Engineer: The target is the RNA polymerase sigma-70 region 4 domain-containing protein from Bacillaceae.

Target sequence: MDDRTITSDDAIFFMDMVNSAKSPNHVPRFYQVKPYYKILDDPNSNEFQRFIKVYNAGIHILKEREQMILDDLYGINKPRITHKKASIPHNITQERVRQICYKAELKIVTYLLRQFKGILK

Starting minibinder: MNLLEFVVSNTSSPKTLELLADFTIAEQEYAQTFTANPGYKPSKEEIDEDAEDLIEISKLIFEDYEISKKDQKKLIKLIKKGAKELKKKVQ

Backbone model:
Amino acid sequence: MDDRTITSDDAIFFMDMVNSAKSPNHVPRFYQVKPYYKILDDPNSNEFQRFIKVYNAGIHILKEREQMILDDLYGINKPRITHKKASIPHNITQERVRQICYKAELKIVTYLLRQFKGILK
Amino acid sequence: MNLLEFVVSNTSSPKTLELLADFTIAEQEYAQTFTANPGYKPSKEEIDEDAEDLIEISKLIFEDYEISKKDQKKLIKLIKKGAKELKKKVQ
């Protein structure tokens, strides 16, 4: 992962990995586990590095608590942890961590859509 | 009724409704649909946090929908009003 500007395909990859409804590849399902769980356990993979590259490009729009939670859930420079374990330092519920995660990911997706306005639509 | 539903129900501007319908509402409803606890009742603090998040997301795309500054202020005030109304129902 050497020369990295974020491409529209990188943005779509991120949107697919967070199961965003704004992805052109999105298929609505009754229940889904987020696709990124497959790559978060292999931090040396090209897929993980691609995901984290996009995450890092959008992280500046997030509040500190949101960044801390996503870093924990994605395993940034440390082993990733569960939603329940991530909730303890913030004195909130596991469900609230899940909600915060979805909203933070939505903020990044919104940012990406704006960066590629006219291409992604 | 949740915050998003309150805001949508009380918005009359067509461009503001497009902003809420095409992006912010769909993504938030999608996220809430996949929560493990659909009966979750947010605290007063969480309602305020949700309102701030909706304002932040809206600000990211106001220019894309050409929302006038007057209507931007109206939407922000409506979101805050919705949070206030929802907090009255917290036990």
């Amino acid at each position: 992962m050497d020369d990295r500007t974020i491409t529209s395909d990188d943005a779509i990859f991120f949107m697919d990995m967070v199961n965003s409804a704004k992805s052109p590849n999105h298929v609505p399902r009754f229940y889904q586990v987020k696709p990124y769980y497959k790559i978060l356990d292999d931090p040396n993979s090209n897929e993980f590095q691609r995901f984290i590259k996009v995450y890092n490009a959008g992280i500046h729009i997030l509040k500190e608590r949101e960044q801390m939670i996503l870093d924990d859930l994605y395993g940034i420079n440390k082993p990733r942890i569960t939603h329940k374990k991530a909730s303890i330092p913030h004195n909130i519920t596991q469900e609230r961590v899940r909600q915060i995660c979805y909203k933070a990911e939505l903020k990044i997706v919104t940012y990406l859509l704006r960066q590629f306005k006219g291409i992604l639509k | 009724m949740n915050l998003l539903e309150f805001v949508v129900s009380n918005t009359s501007s067509p461009k503001t409704l497009e902003l809420l319908a095409d992006f912010t509402i769909a993504e938030q409803e999608y996220a809430q649909t996949f929560t493990a606890n659909p009966g979750y009742k947010p605290s007063k603090e969480e309602i305020d946090e949700d309102a701030e998040d909706l304002i932040e997301i809206s600000k990211l795309i106001f220019e894309d929908y050409e929302i006038s500054k007057k209507d931007q202020k109206k939407l922000i005030k409506l979101i805050k009003k919705g949070a206030k109304e929802l907090k009255k129902k917290v036990q």

All structures and binding effects here are computed, not measured.

The first candidate is A31I+E56Y. How does it fare?

Analyst: The modelled interaction gets much weaker. Binder A31, in helix 2, has no steady contact, but E56, in helix 3, forms salt bridges with target K63 and K107. Tyrosine gives up that charge pairing and both replacements add bulk. Either could explain why the binder can't be reliably placed.

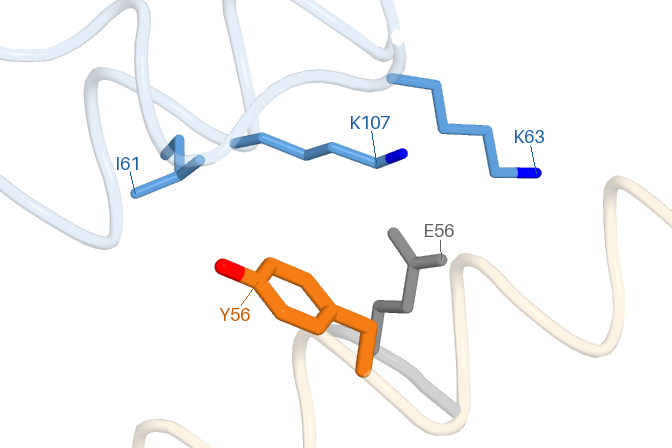
Binder E56Y near target I61, K63 and K107, with old side chains gray, new ones orange and target residues blue in these close-ups. Throughout, dashed lines are the polar contacts of just the one model drawn; the text counts only contacts that most of the models share.

Engineer: What about E49A+L60F, both in helix 3?

Analyst: Predicted binding weakens sharply, with no dependable pose. Alanine can't keep E49's salt bridges to target R65 and R96, and phenylalanine puts a rigid ring where L60 rests against target T110. Their effects can't be separated.

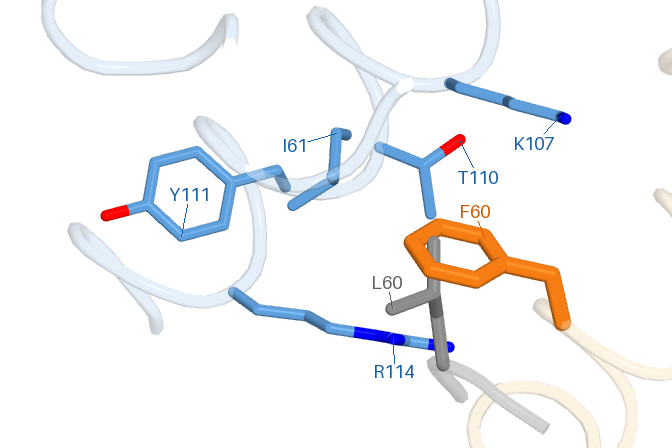
Binder L60F with target I61, K107, T110, Y111 and R114.

Engineer: And L60D+I61Y, on the same helix?

Analyst: The modelled interaction is weaker. D60 keeps leucine's contact with target T110 and adds a backbone hydrogen bond with R114. Binder I61 only grazes T110, whereas tyrosine lies against it and target K22. But the pose shifts, and binder E63 loses its salt bridge to R114, among other losses that may outweigh the gains.

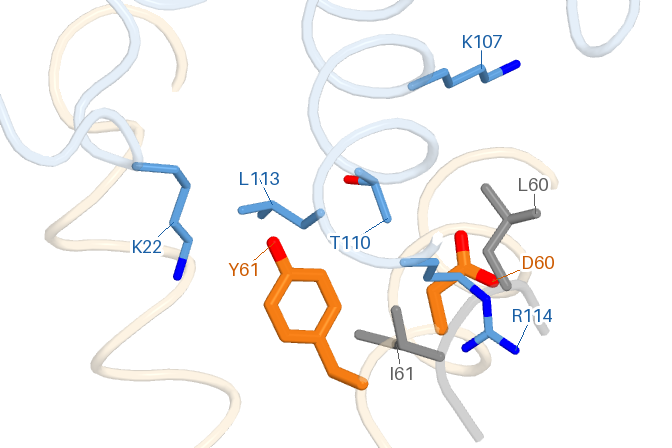
Binder L60D+I61Y with target K22, K107, T110, L113 and R114.

Engineer: What does Y30D+N37D do?

Analyst: It strengthens the modelled interaction and becomes the parent. In helix 2, Y30 has no steady partner, while aspartate meets target Y102 and makes a salt bridge and a backbone hydrogen bond with R98. In the following loop, D37 keeps asparagine's contact with target E95 and adds a backbone hydrogen bond. Binder E27 also gains one with Y102. An acid beside R98 plausibly helps, though the replacements share the credit.

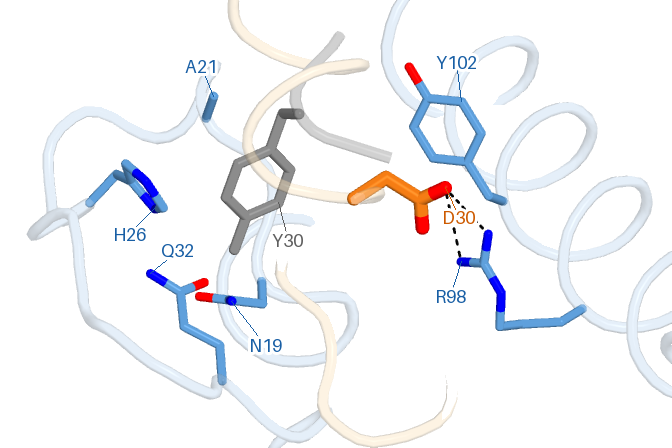
Binder Y30D with target N19, A21, H26, Q32, R98 and Y102.

Engineer: From that parent, E29H+Y40F?

Analyst: Predicted binding falls far below the parent's, and the placement becomes uncertain. E29 in helix 2 hydrogen-bonds to target H26. Binder loop residue Y40 touches target T93, E95 and Q99 and hydrogen-bonds to T93. Phenylalanine lacks the hydroxyl, which may matter, but histidine could also be responsible.

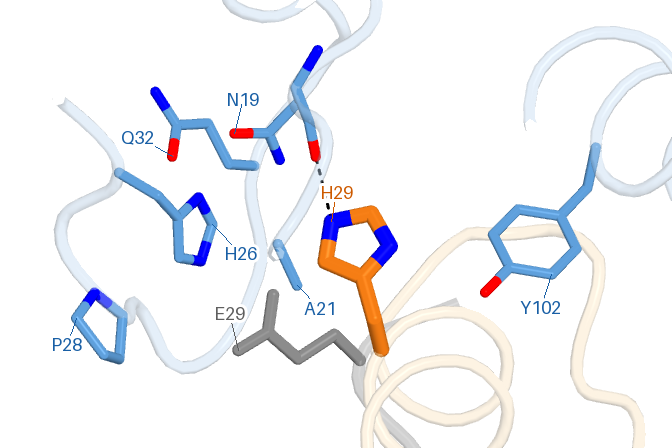
Binder E29H with target N19, A21, H26, P28, Q32 and Y102.

Engineer: How about E49F+E52K+E56D?

Analyst: The modelled interaction gets far weaker, with no clear docking position. These helix 3 glutamates all pair with basic target residues: E49 with R65 and R96, E52 with K63, and E56 with K107. Removing one charge, reversing another and shortening the third side chain probably spoils the fit to this positive surface.

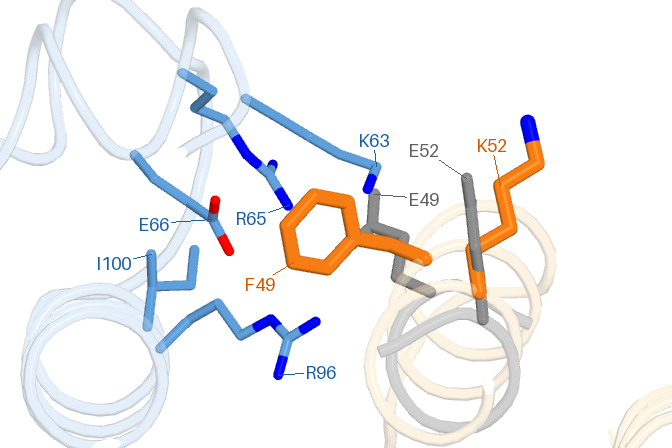
Binder E49F+E52K with target K63, R65, E66, R96 and I100.

Engineer: And F34V+E56D+I57Y?

Analyst: That gives a weaker modelled interaction. Binder loop position 34 only brushes the target either way. The shorter D56 pairs with target K63 instead of K107. I57 lies against target L106, K107 and T110; tyrosine trades T110 for K103, hydrogen-bonding to its backbone. Binder D53 also stops nestling against K107, so a poorer fit around that lysine may contribute.

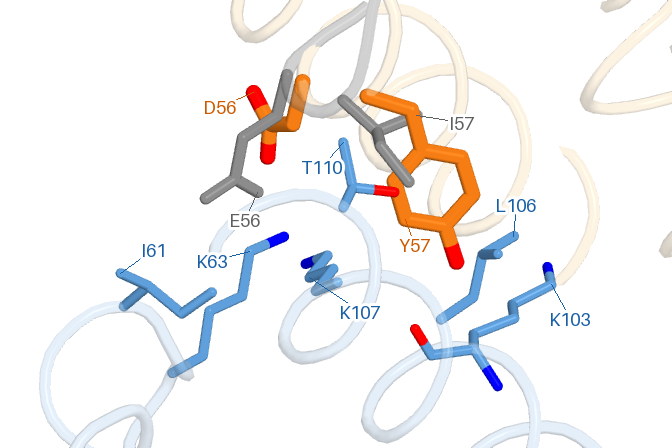
Binder I57Y+E56D with target I61, K63, K103, L106, K107 and T110.

Engineer: What happens with E29I+T33V?

Analyst: Predicted binding weakens. I29 touches target A21 and H26 but can't make glutamate's hydrogen bond. In the binder's loop, V33 settles against target Y31 and Q32, where threonine has only glancing contact. Meanwhile binder D30 loses its salt bridge to R98 and D37 its hydrogen bond with E95, so the added nonpolar contact seems a poor trade.

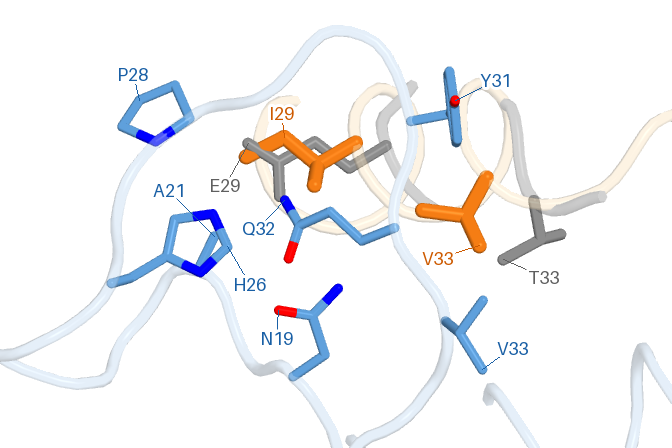
Binder E29I+T33V with target N19, A21, H26, P28, Y31, Q32 and V33.

Engineer: And T33N+E56Q+I61Q?

Analyst: The modelled interaction gets stronger, making this the parent. Binder N33 stays peripheral. Q56 gives up the salt bridge to target K107 but still lies against it, hydrogen-bonding to it and to the backbone of target I61. Binder Q61 turns isoleucine's faint contact into a hydrogen bond with target K22 and closer contact with T110. Glutamine's long reach and ability to donate and accept hydrogen bonds may suit both sites, though neither is tested alone.

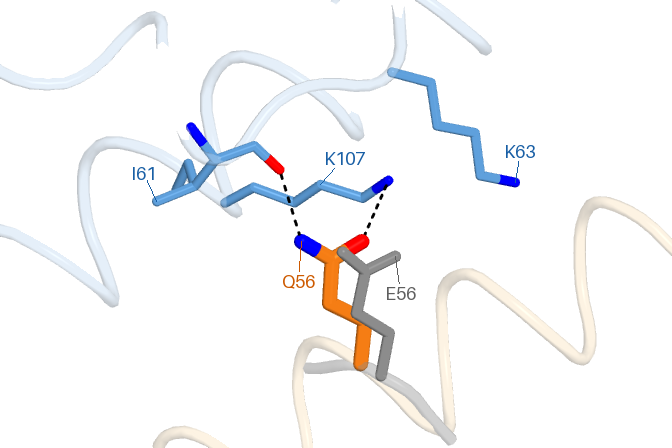
Binder E56Q with target I61, K63 and K107.

Engineer: What about E29H+L60M?

Analyst: Predicted binding strengthens, and both replacements carry forward in the new parent. E29 engages only target H26, whereas histidine also reaches N19, A21 and Q32, hydrogen-bonding to Q32 and the N19 backbone. Flexible M60 keeps leucine's contact with target T110 and extends to Y111. Since H29 is tolerated here, Y40F looks the likelier problem in the earlier pairing, although the parent differs.

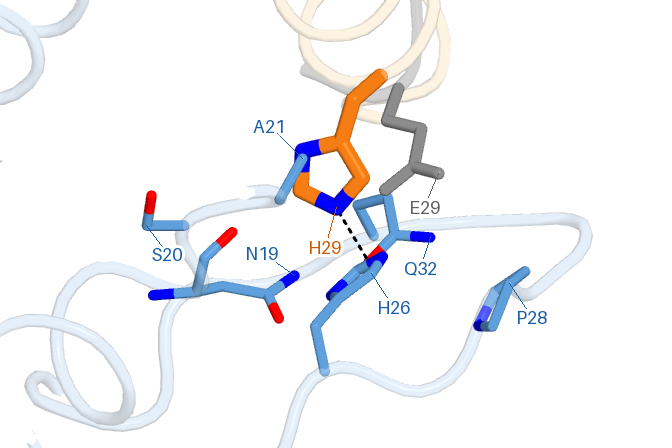
Binder E29H with target N19, S20, A21, H26, P28 and Q32.

Engineer: How does A36T+D53Q compare?

Analyst: The modelled interaction is much weaker. Binder loop position 36 stays marginal. In helix 3, D53 bridges target K63 and K107 while sitting near the like-charged E66. Glutamine hydrogen-bonds to E66 but loses both salt bridges, and binder E27 loses its bond with Y102. Relieving the repulsion may not be worth the lost attraction.

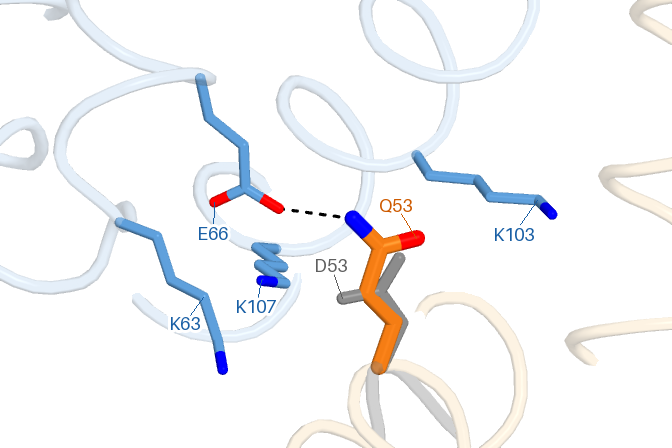
Binder D53Q with target K63, E66, K103 and K107.

Engineer: And E49K+E63R?

Analyst: Modelled binding drops steeply, leaving no trustworthy pose. Binder E49 pairs with target R65 and R96, and E63, further along helix 3, with R114. Both replacements put positive charge opposite arginines, so repulsion is the likely cause.

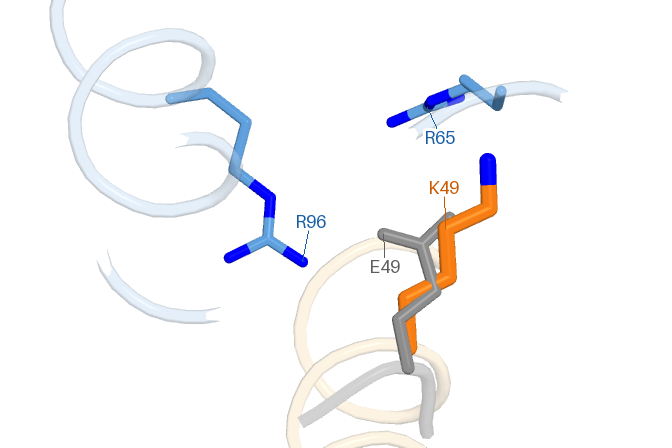
Binder E49K with target R65 and R96.

Engineer: What comes of A26L+F34Q?

Analyst: A far weaker modelled interaction. A26 in helix 2 touches target L106 and makes a backbone hydrogen bond with Y102. Leucine keeps both and reaches target A21 and K22, but binder H29 loses A21 and its bond to the N19 backbone. Q34 also drops phenylalanine's contact with target V33. Leucine's bulk may unsettle the neighbouring histidine.

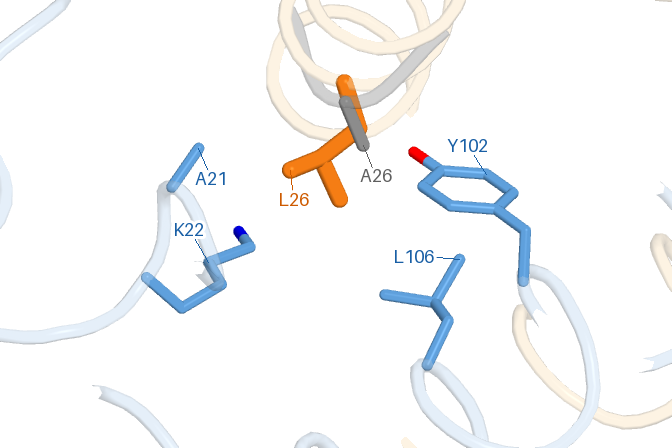
Binder A26L with target A21, K22, Y102 and L106.

Engineer: And E46Q+Q56S?

Analyst: Predicted binding weakens greatly, and the binder's position is unresolved. E46 in helix 3 holds target R96 through close contact, a backbone hydrogen bond and a salt bridge, which glutamine can't form. Serine is probably too short to link target I61 and K107 as Q56 does.

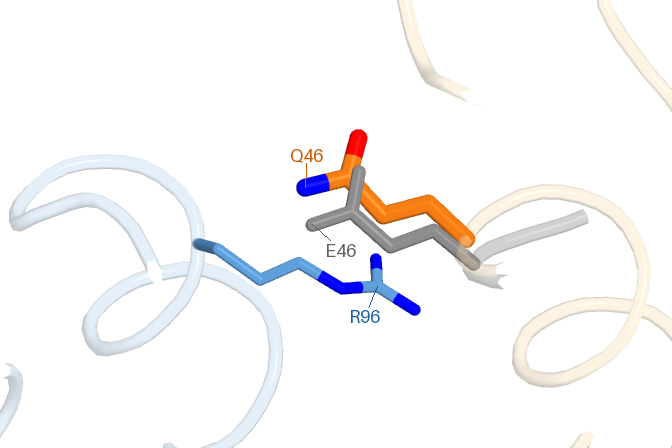
Binder E46Q with target R96.

Engineer: What about Q32Y+D50Y?

Analyst: The modelled interaction gets much weaker, with no reliable arrangement. Binder Q32, in helix 2, hydrogen-bonds to the target's own Q32, and D50, in helix 3, bridges target R96 and K103. Bulky, uncharged tyrosines plausibly disrupt either site.

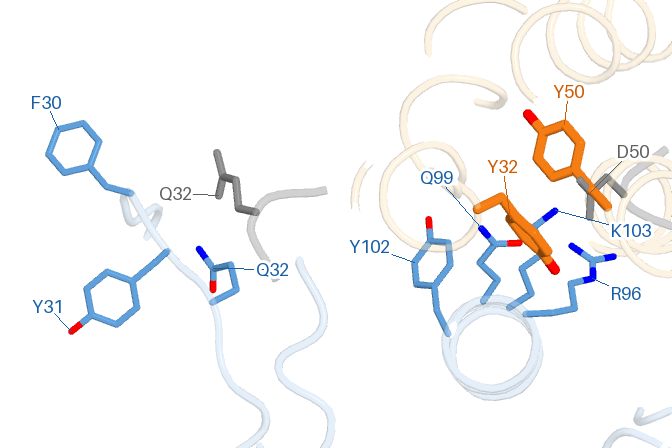
Binder Q32Y+D50Y, laid onto the parent's pose, with target F30, Y31, Q32, R96, Q99, Y102 and K103.

Engineer: And Q32Y+M60L?

Analyst: Predicted binding is far weaker. Binder Y32 finds no steady partner in place of glutamine's hydrogen bond, and L60 keeps target T110 but loses Y111. Binder H29 also loses its bond to the N19 backbone. Either replacement, or both, could be responsible.

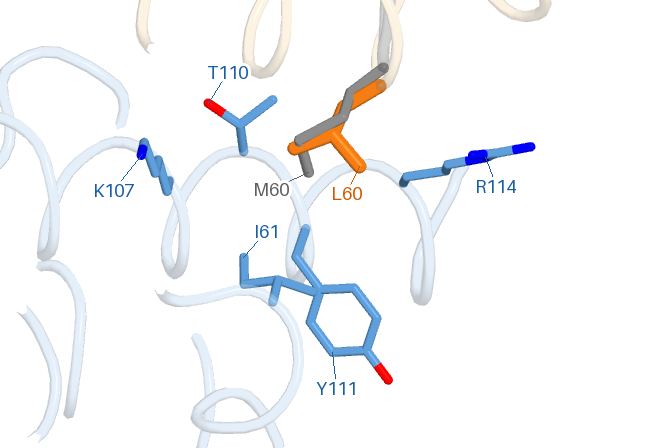
Binder M60L with target I61, K107, T110, Y111 and R114.

Engineer: How does E46I+M60L+D64Y fare?

Analyst: The modelled interaction weakens heavily. I46 still touches target R96 but without the salt bridge or hydrogen bond, and L60 again misses Y111. Further along helix 3, Y64 swaps aspartate's salt bridge to target K117 for contact with K121. Binder D22 gains a salt bridge to target K22, apparently too little to compensate.

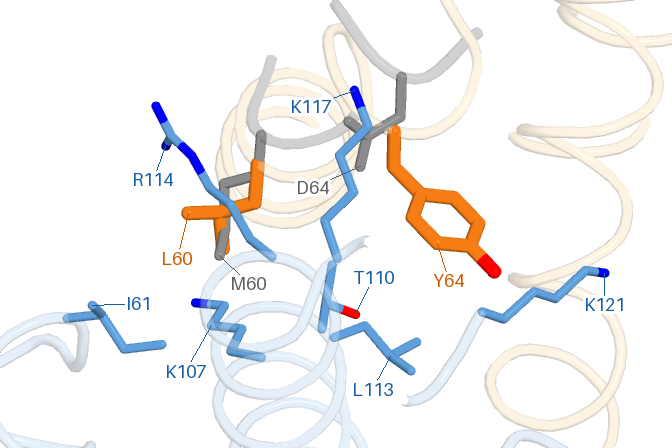
Binder M60L+D64Y with target I61, K107, T110, L113, R114, K117 and K121.

Engineer: What about Q32H+N33D?

Analyst: Predicted binding ends up much weaker. Binder H32 merely grazes target V33, giving up the hydrogen bond to target Q32, and D33 loses asparagine's faint contacts. Binder H29's bond to the N19 backbone also goes. These local losses don't clearly explain so large a drop.

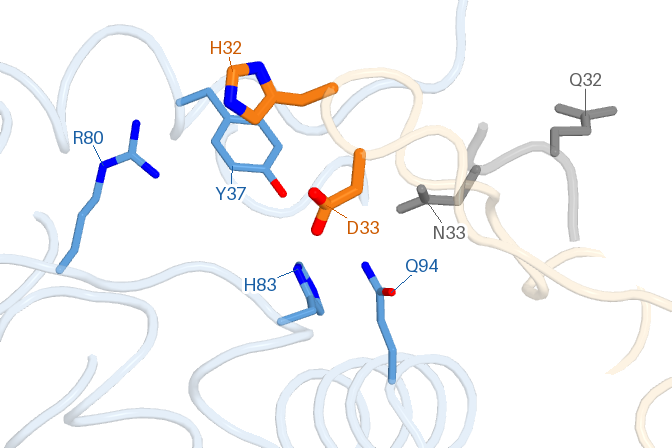
Binder Q32H+N33D, with the old binder laid onto the new pose, and target Y37, R80, H83 and Q94.

Engineer: And A26L+D64E?

Analyst: The modelled interaction gets weaker. L26 touches target Y102 and L106 but lacks alanine's backbone hydrogen bond. E64 keeps its charge, yet leaves the K117 salt bridge to rest against target R114. Despite new contacts elsewhere, binder H29 loses its N19 bond, as in the other A26L candidate, which suggests a small residue fits better at 26.

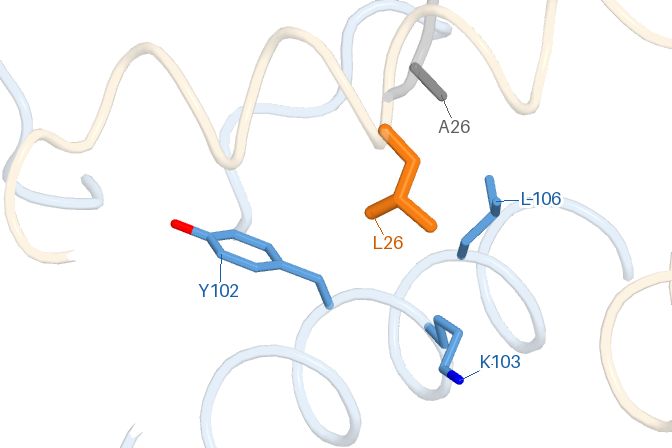
Binder A26L with target Y102, K103 and L106.

Engineer: Which design comes out best overall?

Analyst: The parent carrying E29H+Y30D+T33N+N37D+E56Q+L60M+I61Q. Its modelled interaction is far stronger than the starting design's, and its interface is confidently predicted.

Final sequence: MNLLEFVVSNTSSPKTLELLADFTIAEQHDAQNFTADPGYKPSKEEIDEDAEDLIQISKMQFEDYEISKKDQKKLIKLIKKGAKELKKKVQ

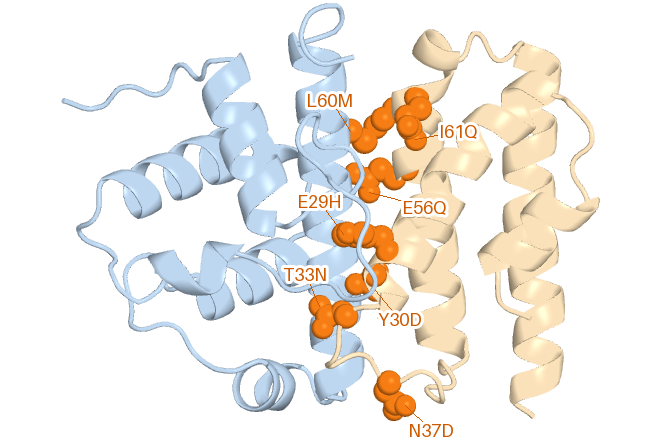
The whole final complex, with the target pale blue, the binder pale orange and side chains that differ from the start as orange spheres.

Engineer: So what does this target want from a binder?

Analyst: The predictions favor an acidic face on helix 3: binder E46, E49, D50, E52 and D53 against target K63, R65, R96, K103 and K107, then E63 and D64 against R114 and K117. Between those groups, they favor glutamines at 56 and 61 for hydrogen bonding, with nonpolar I57 and M60 covering target L106, T110 and Y111.

On helix 2 and its loop, they favor small A26 beside target Y102, H29 reaching N19 and H26, D30 opposite R98, a hydrogen-bonding glutamine at 32, and D37 and Y40 near target E95.

They disfavor removing or reversing the helix 3 charges that face the target, with E56Q the exception, and adding bulk at 26, 32 or 57. New contacts often come at the expense of existing polar ones. Because every candidate combines replacements, each single-position preference remains an inference.